Changing a Nanobody Against a Nuclear Transport Factor 2 Family Protein

The target is a nuclear transport factor 2 family protein from Corallibacter: MDSKSVVQNYYNSNIEEITGNLNTFFHEDCCLHWNSSKGFLVLGFKELETFFNDLSSSYKQIRTEISHLLQEDNFVTTRYTTYGNTIENEDEEIALAHYMSIWEVKEGKLYKGYEISQLADDYALKINSFAEIKI

The starting nanobody, numbered sequentially rather than by an antibody scheme: QVKLEESGGGLVQAGGSLRLSCAASGSTLSRFPVGWFRQAPGKEREFVADIQPFTDDTYYADSVKGRFTIYRDNYKNTVYLQMNSLKPEDTAVYYCNAGSLVSDDDYWGQGTQVTVSS

Here is the predicted structure of the unmutated complex.
């Protein structure tokens, strides 16, 4: 499976599948460098397990809408927006955050990630091109 | 729904110490970036310190580095701010914040007053 397909499969998977099969998606030596609106995090495999467990306890579903998926060698760059339904409000899907992510793929798995995110607040949604996904 | 309750403020002399607590209900604080902010009368709210989820990495404003320590007790679902060598300029209302990494959810406490007399 080429690197683009590895990353696309990850984003197309639901949070339950990822949580239950983290080793299928992430290399055991993985590391995600994440510049979020709320701070910078460096998450290894163990921290990602905790993150996905917590995420699955809060959200029934998270859907990723990809605008760009680009590959050079074993690096995949993705521009996307996440949408989700909370467990408390399962019938309402809301925009969550906008992302740019670069993943290095190794041995068919996500290995090194470099990610920036912006929360999808009303101002961002109103003026941010991420809401206009046309690719 | 996350609710935050700050405590531990009060009146203290310069050079003294206080420990602020931010206790949460409705969700586990360990999954949130948790921060302390402060606001003196007539001034803008300013960042004091935060602790990141999962890694417990900490960051401090330059004005409090070496004097303040933020730490997390997941057993008590509480984040603390130990404030040592307090100065009159540390006088402010201190607010606890827990923000979501993945959504525009942001939770604030009502604040606790810290007053440092000279």

Every structure and binding outcome here comes from computer prediction, and none has been measured.

We begin with G99W in the binder's CDR3 loop, where glycine only grazes the target's K38. What effect should we expect? It is expected to diminish binding, so the starting design remains the running best. Tryptophan lies against K38 and hydrogen-bonds to its backbone, but binder D106 loses its salt bridge to that lysine, and binder V102 leaves target Y59. The ring may cost its neighbors more than it adds.

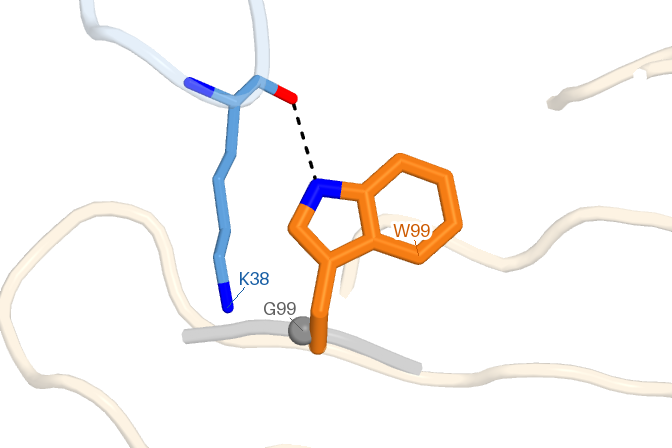
G99W beside target K38, with the old side chain gray, the new one orange and target residues blue. Each close-up shows one of several predicted models, with close polar atoms joined by dashes; only those that persist from model to model count as bonds in the text.

In CDR2, Q52I replaces a glutamine that skims target K38 through L41. How does binding shift, if at all? In the prediction it hardly moves, and the change is dropped. Isoleucine settles against target L41 while binder R31 loses its hydrogen bond to target S58, perhaps an even trade.

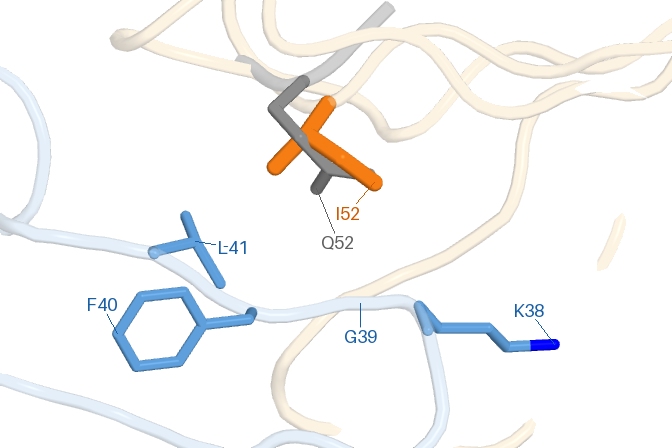
Q52I with target K38, G39, F40 and L41.

The next candidate pairs G99P with D104H. The glycine brushes target K38, and the aspartate rests against the similarly charged target D121. Upgrade or downgrade? A large predicted downgrade. No reliable bound arrangement emerges, so contacts cannot explain it, and we cannot say which change is responsible.

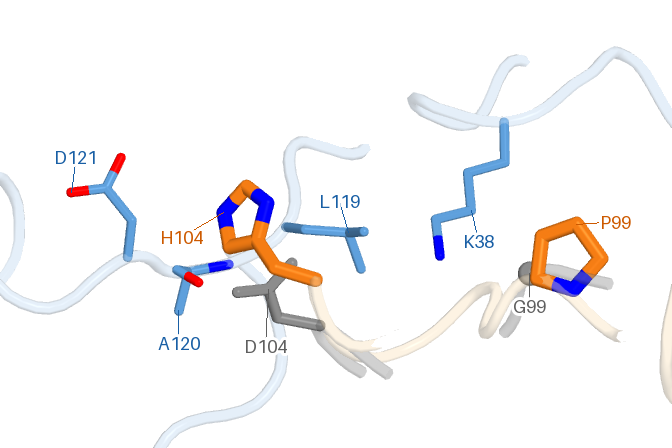
G99P and D104H with target K38, L119, A120 and D121.

What would you expect from F54Y, at a CDR2 ring touching target L41, L43, E47, T50 and F51? It is expected to enhance binding, and this becomes the running best. Tyrosine gives up L41 but keeps the rest and hydrogen-bonds to target D54. It probably suits this spot because its ring covers nonpolar surface while its hydroxyl meets a neighboring acid.

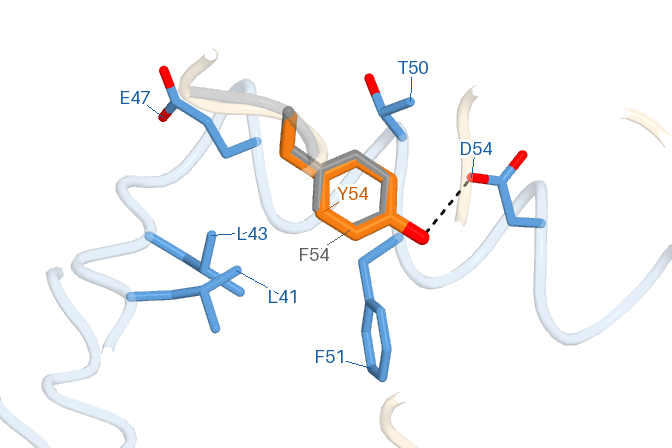
F54Y among target L41, L43, E47, T50, F51 and D54.

Now take R31L with P33L in CDR1. The arginine leans on target D54 and hydrogen-bonds to target S58, while the proline touches target K38. Which way does binding move? The prediction shifts upward, and both changes join F54Y in the running best. Binder L31 reaches target F51, D54 and L55, and binder L33 still meets K38. The binder's S27 gains a hydrogen bond to S58, its S30 gains one to D54, and its T28 touches D54. Burying leucine against the target's helix plausibly helps, though the changes share the credit.

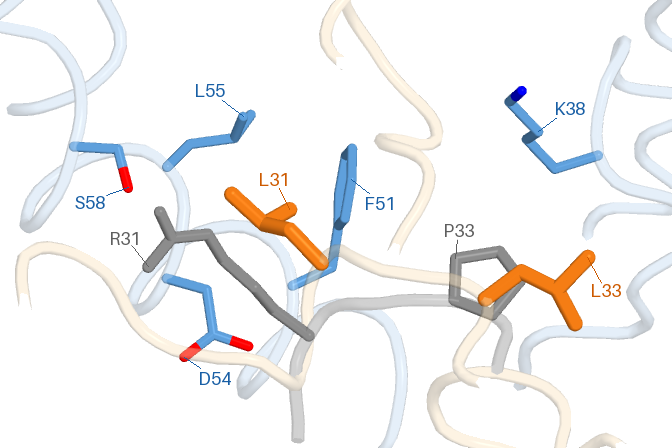
R31L and P33L with target K38, F51, D54, L55 and S58.

L31T puts threonine where that leucine meets target F51, D54 and L55. Is this a step up or down? A long step down, as modelled. Threonine keeps only D54, and the new contacts of binder S27, T28 and S30 vanish. It seems too short and polar to anchor the loop on the hydrophobic patch.

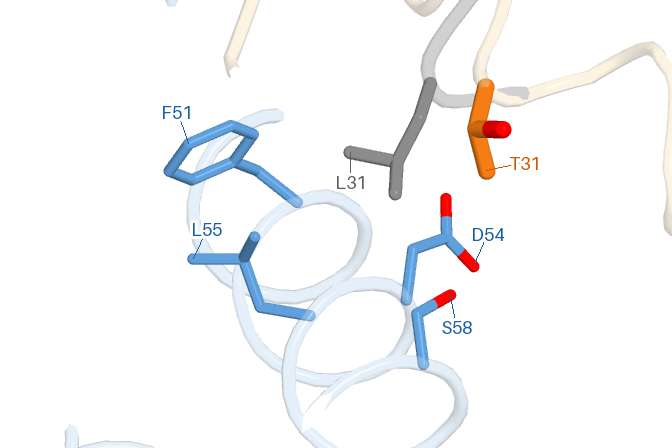
L31T with target F51, D54, L55 and S58.

Consider S30W with V102E. The serine hydrogen-bonds to target D54, and the valine nestles among target F51, L55 and Y59. What is the likely effect? Binding is expected to fall sharply, and the complex cannot be modelled with confidence. Burying a charge among those nonpolar side chains would be costly, but the tryptophan may also contribute.

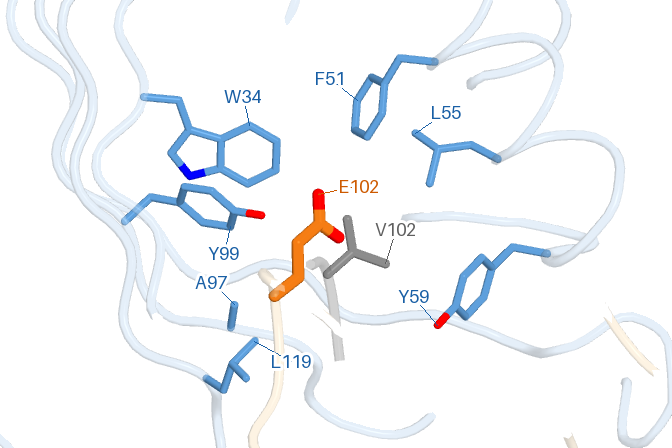
V102E, overlaid on the earlier design's pose, near target W34, F51, L55 and Y59.

Does binding shift with G99H, which sets histidine where glycine grazes target K38? It shifts far downward in the prediction. Histidine contacts K38 and hydrogen-bonds to target S36, yet binder L31, Y54 and L101 lose packing against target L55, D54 and K38, respectively. A side chain here apparently unsettles the wider fit.

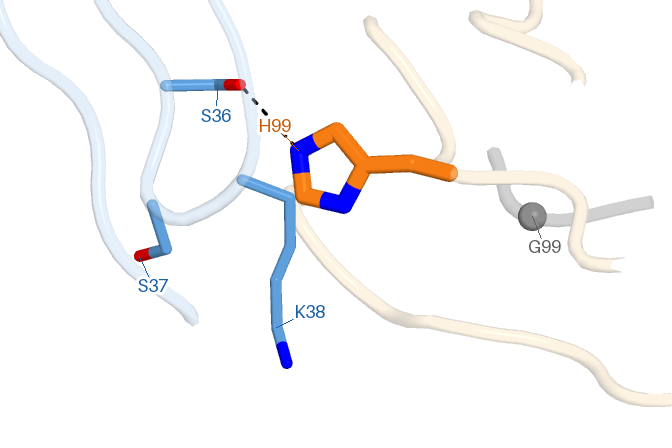
G99H with target S36, S37 and K38.

Suppose we combine T55F and G99Y. The threonine lightly touches target V42 and L43, as the glycine does target K38. Is that an upgrade? It is computed to be a large downgrade. Phenylalanine meets target V42 and E47, and tyrosine hydrogen-bonds along target S36 to K38, but binder L33 and L101 come away from K38. The new bonds may not repay the displaced packing.

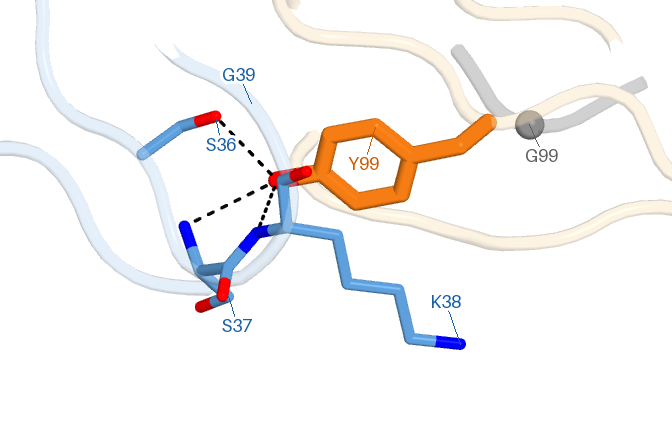
G99Y with target S36, S37, K38 and G39.

What should S100G with L101R do, when the serine skims target K38 and L119 and the leucine lies against target W34, K38 and L41? They are expected to have little effect, and neither is kept. Arginine preserves the leucine's contacts and hydrogen-bonds to the target backbone at K38 and G39, while binder S27 and T28 lose contacts. Its long hydrocarbon stem may stand in for leucine.

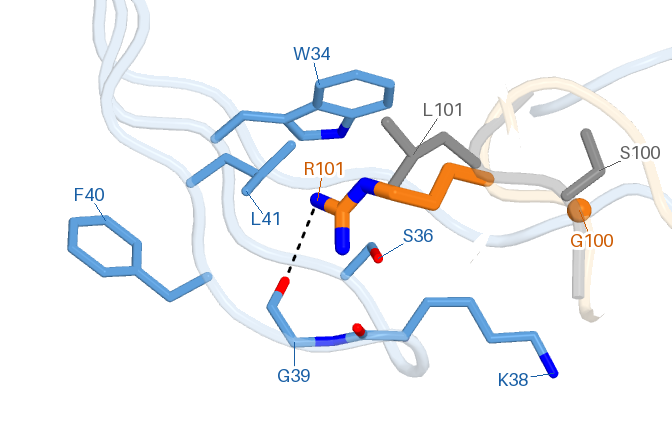
S100G and L101R with target W34, K38, G39 and L41.

Now try S100V alone, at that same serine near target K38 and L119. Where does binding go? Steeply down, by prediction. Binder V100, S103 and D105 form backbone hydrogen bonds with K38, but binder L31 leaves target F51, and binder S27 and T28 lose their hold on the helix. Branched valine may reshape CDR3 at CDR1's expense.

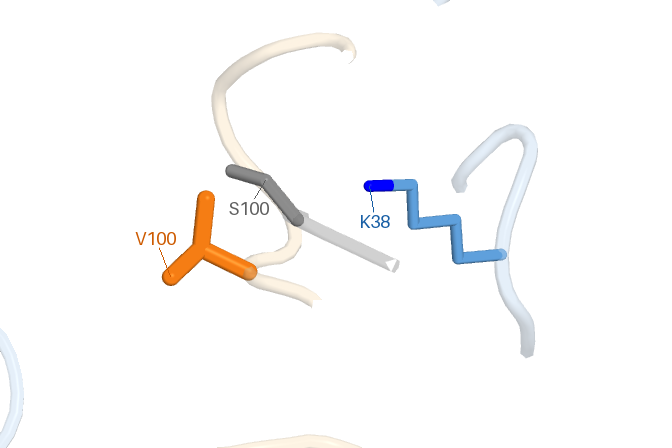
S100V beside target K38.

Another candidate joins G99Y to L101N, replacing the glycine beside target K38 and the leucine on target W34, K38 and L41. Better or worse? A predicted downgrade. Both new residues hydrogen-bond to target S36, and asparagine still reaches W34 and L41, but binder L31, L33 and Y54 each lose some packing. This resembles other replacements of G99, although asparagine's part is not isolated.

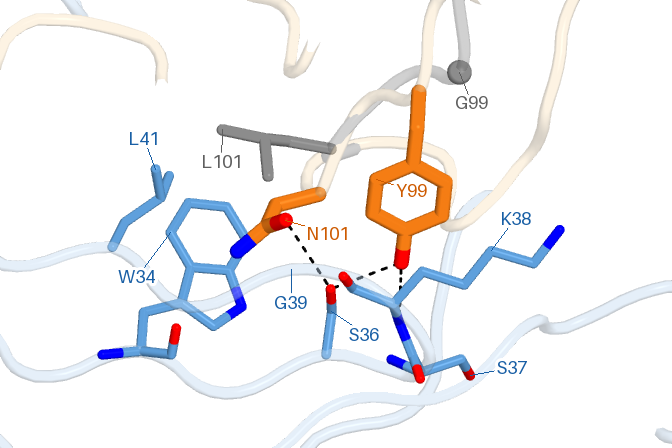
G99Y and L101N with target W34, S36, K38 and L41.

Binder Y54 touches target L43, E47, T50 and F51 and hydrogen-bonds to target D54. What do you expect of Y54R? It is expected to diminish binding greatly. Arginine forms a salt bridge with D54 but loses E47 and F51. Complementary charge seems a poor substitute for an aromatic face here.

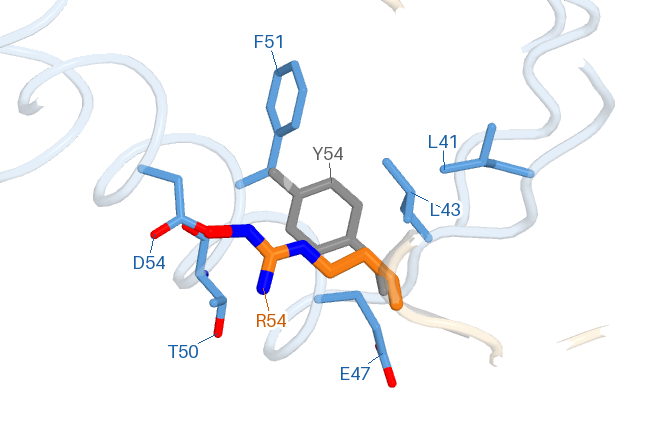
Y54R among target L41, L43, E47, T50, F51 and D54.

S30I replaces the serine bonded to target D54, and D105L an aspartate just brushing target Y59. How does the pair shift binding? Far downward, as computed. Neither new side chain finds more than glancing contact, and binder Y54 slips off target T50 and F51. Hydrophobic groups probably offer little when they have no surface to cover.

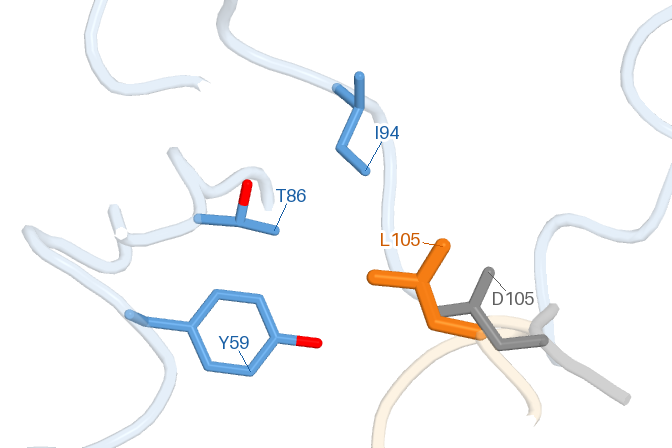
D105L with target Y59, T86 and I94.

Is S27G with L33I an upgrade or a downgrade, given that the serine hydrogen-bonds to target S58 and the leucine rests on target K38? A downgrade in the prediction. Isoleucine keeps K38, but glycine makes no lasting contact, and binder S30 loses its hydrogen bond to target D54. Either the missing hydroxyl or the altered branching could disturb CDR1.

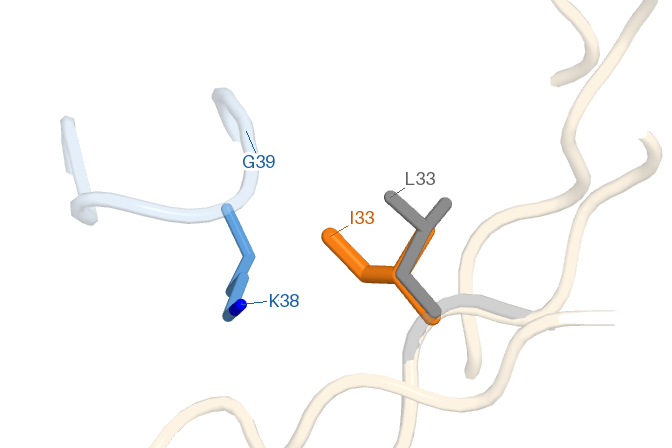
L33I with target K38 and G39.

Take S30G with Q52L, changing the serine bonded to target D54 and the glutamine skimming target K38 through L41. What is the expected effect? Binding is expected to improve, and both changes enter the running best. Leucine settles on L41, while glycine only grazes D54 and binder S27 loses its bond to target S58. The hydrophobic contact may help, but isoleucine reached L41 earlier without a predicted gain, so contacts alone do not settle the cause.

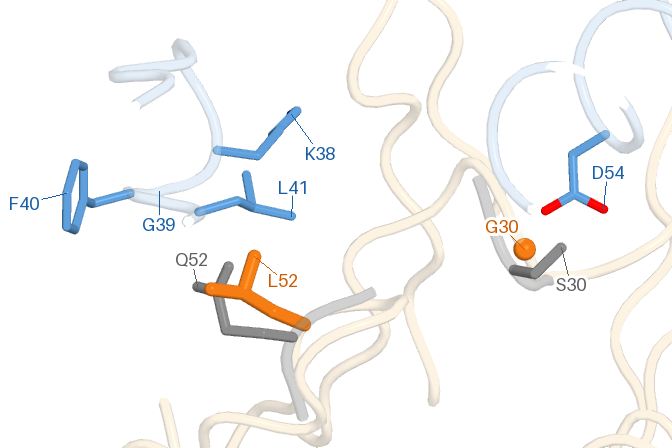
S30G and Q52L with target K38, G39, F40, L41 and D54.

That candidate is the best overall. It carries S30G, R31L, P33L, Q52L and F54Y, has a confidently modelled interface, and is predicted to bind far better than the start: QVKLEESGGGLVQAGGSLRLSCAASGSTLGLFLVGWFRQAPGKEREFVADILPYTDDTYYADSVKGRFTIYRDNYKNTVYLQMNSLKPEDTAVYYCNAGSLVSDDDYWGQGTQVTVSS

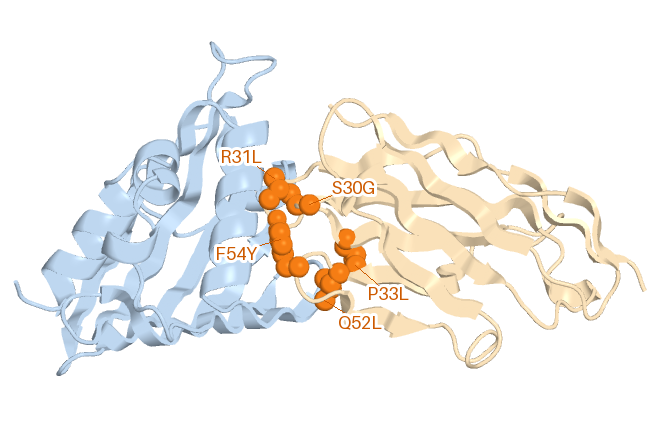
The whole final complex, with the target pale blue, the binder pale orange and side chains that differ from the start as orange spheres.

So what does this target want? The predictions favor hydrophobic cover for its F51 and L55, supplied by binder L31 and V102, and an aromatic ring at binder position 54, preferably a tyrosine that can bond to target D54. Binder leucines at 33, 52 and 101 together cover target W34, K38 and L41, though arginine at 101 is tolerated alongside glycine at 100. Binder S103 adds a hydrogen bond to target Y59.

The predictions also favor keeping glycine at binder position 99 and a small residue at 100, and perhaps at 30, which was only changed in pairs. They argue against a short polar residue at 31, trading the ring at 54 for a charge and, less certainly, an acid at 102. Above all, they favor preserving the existing packing over adding hydrogen bonds or salt bridges that displace it.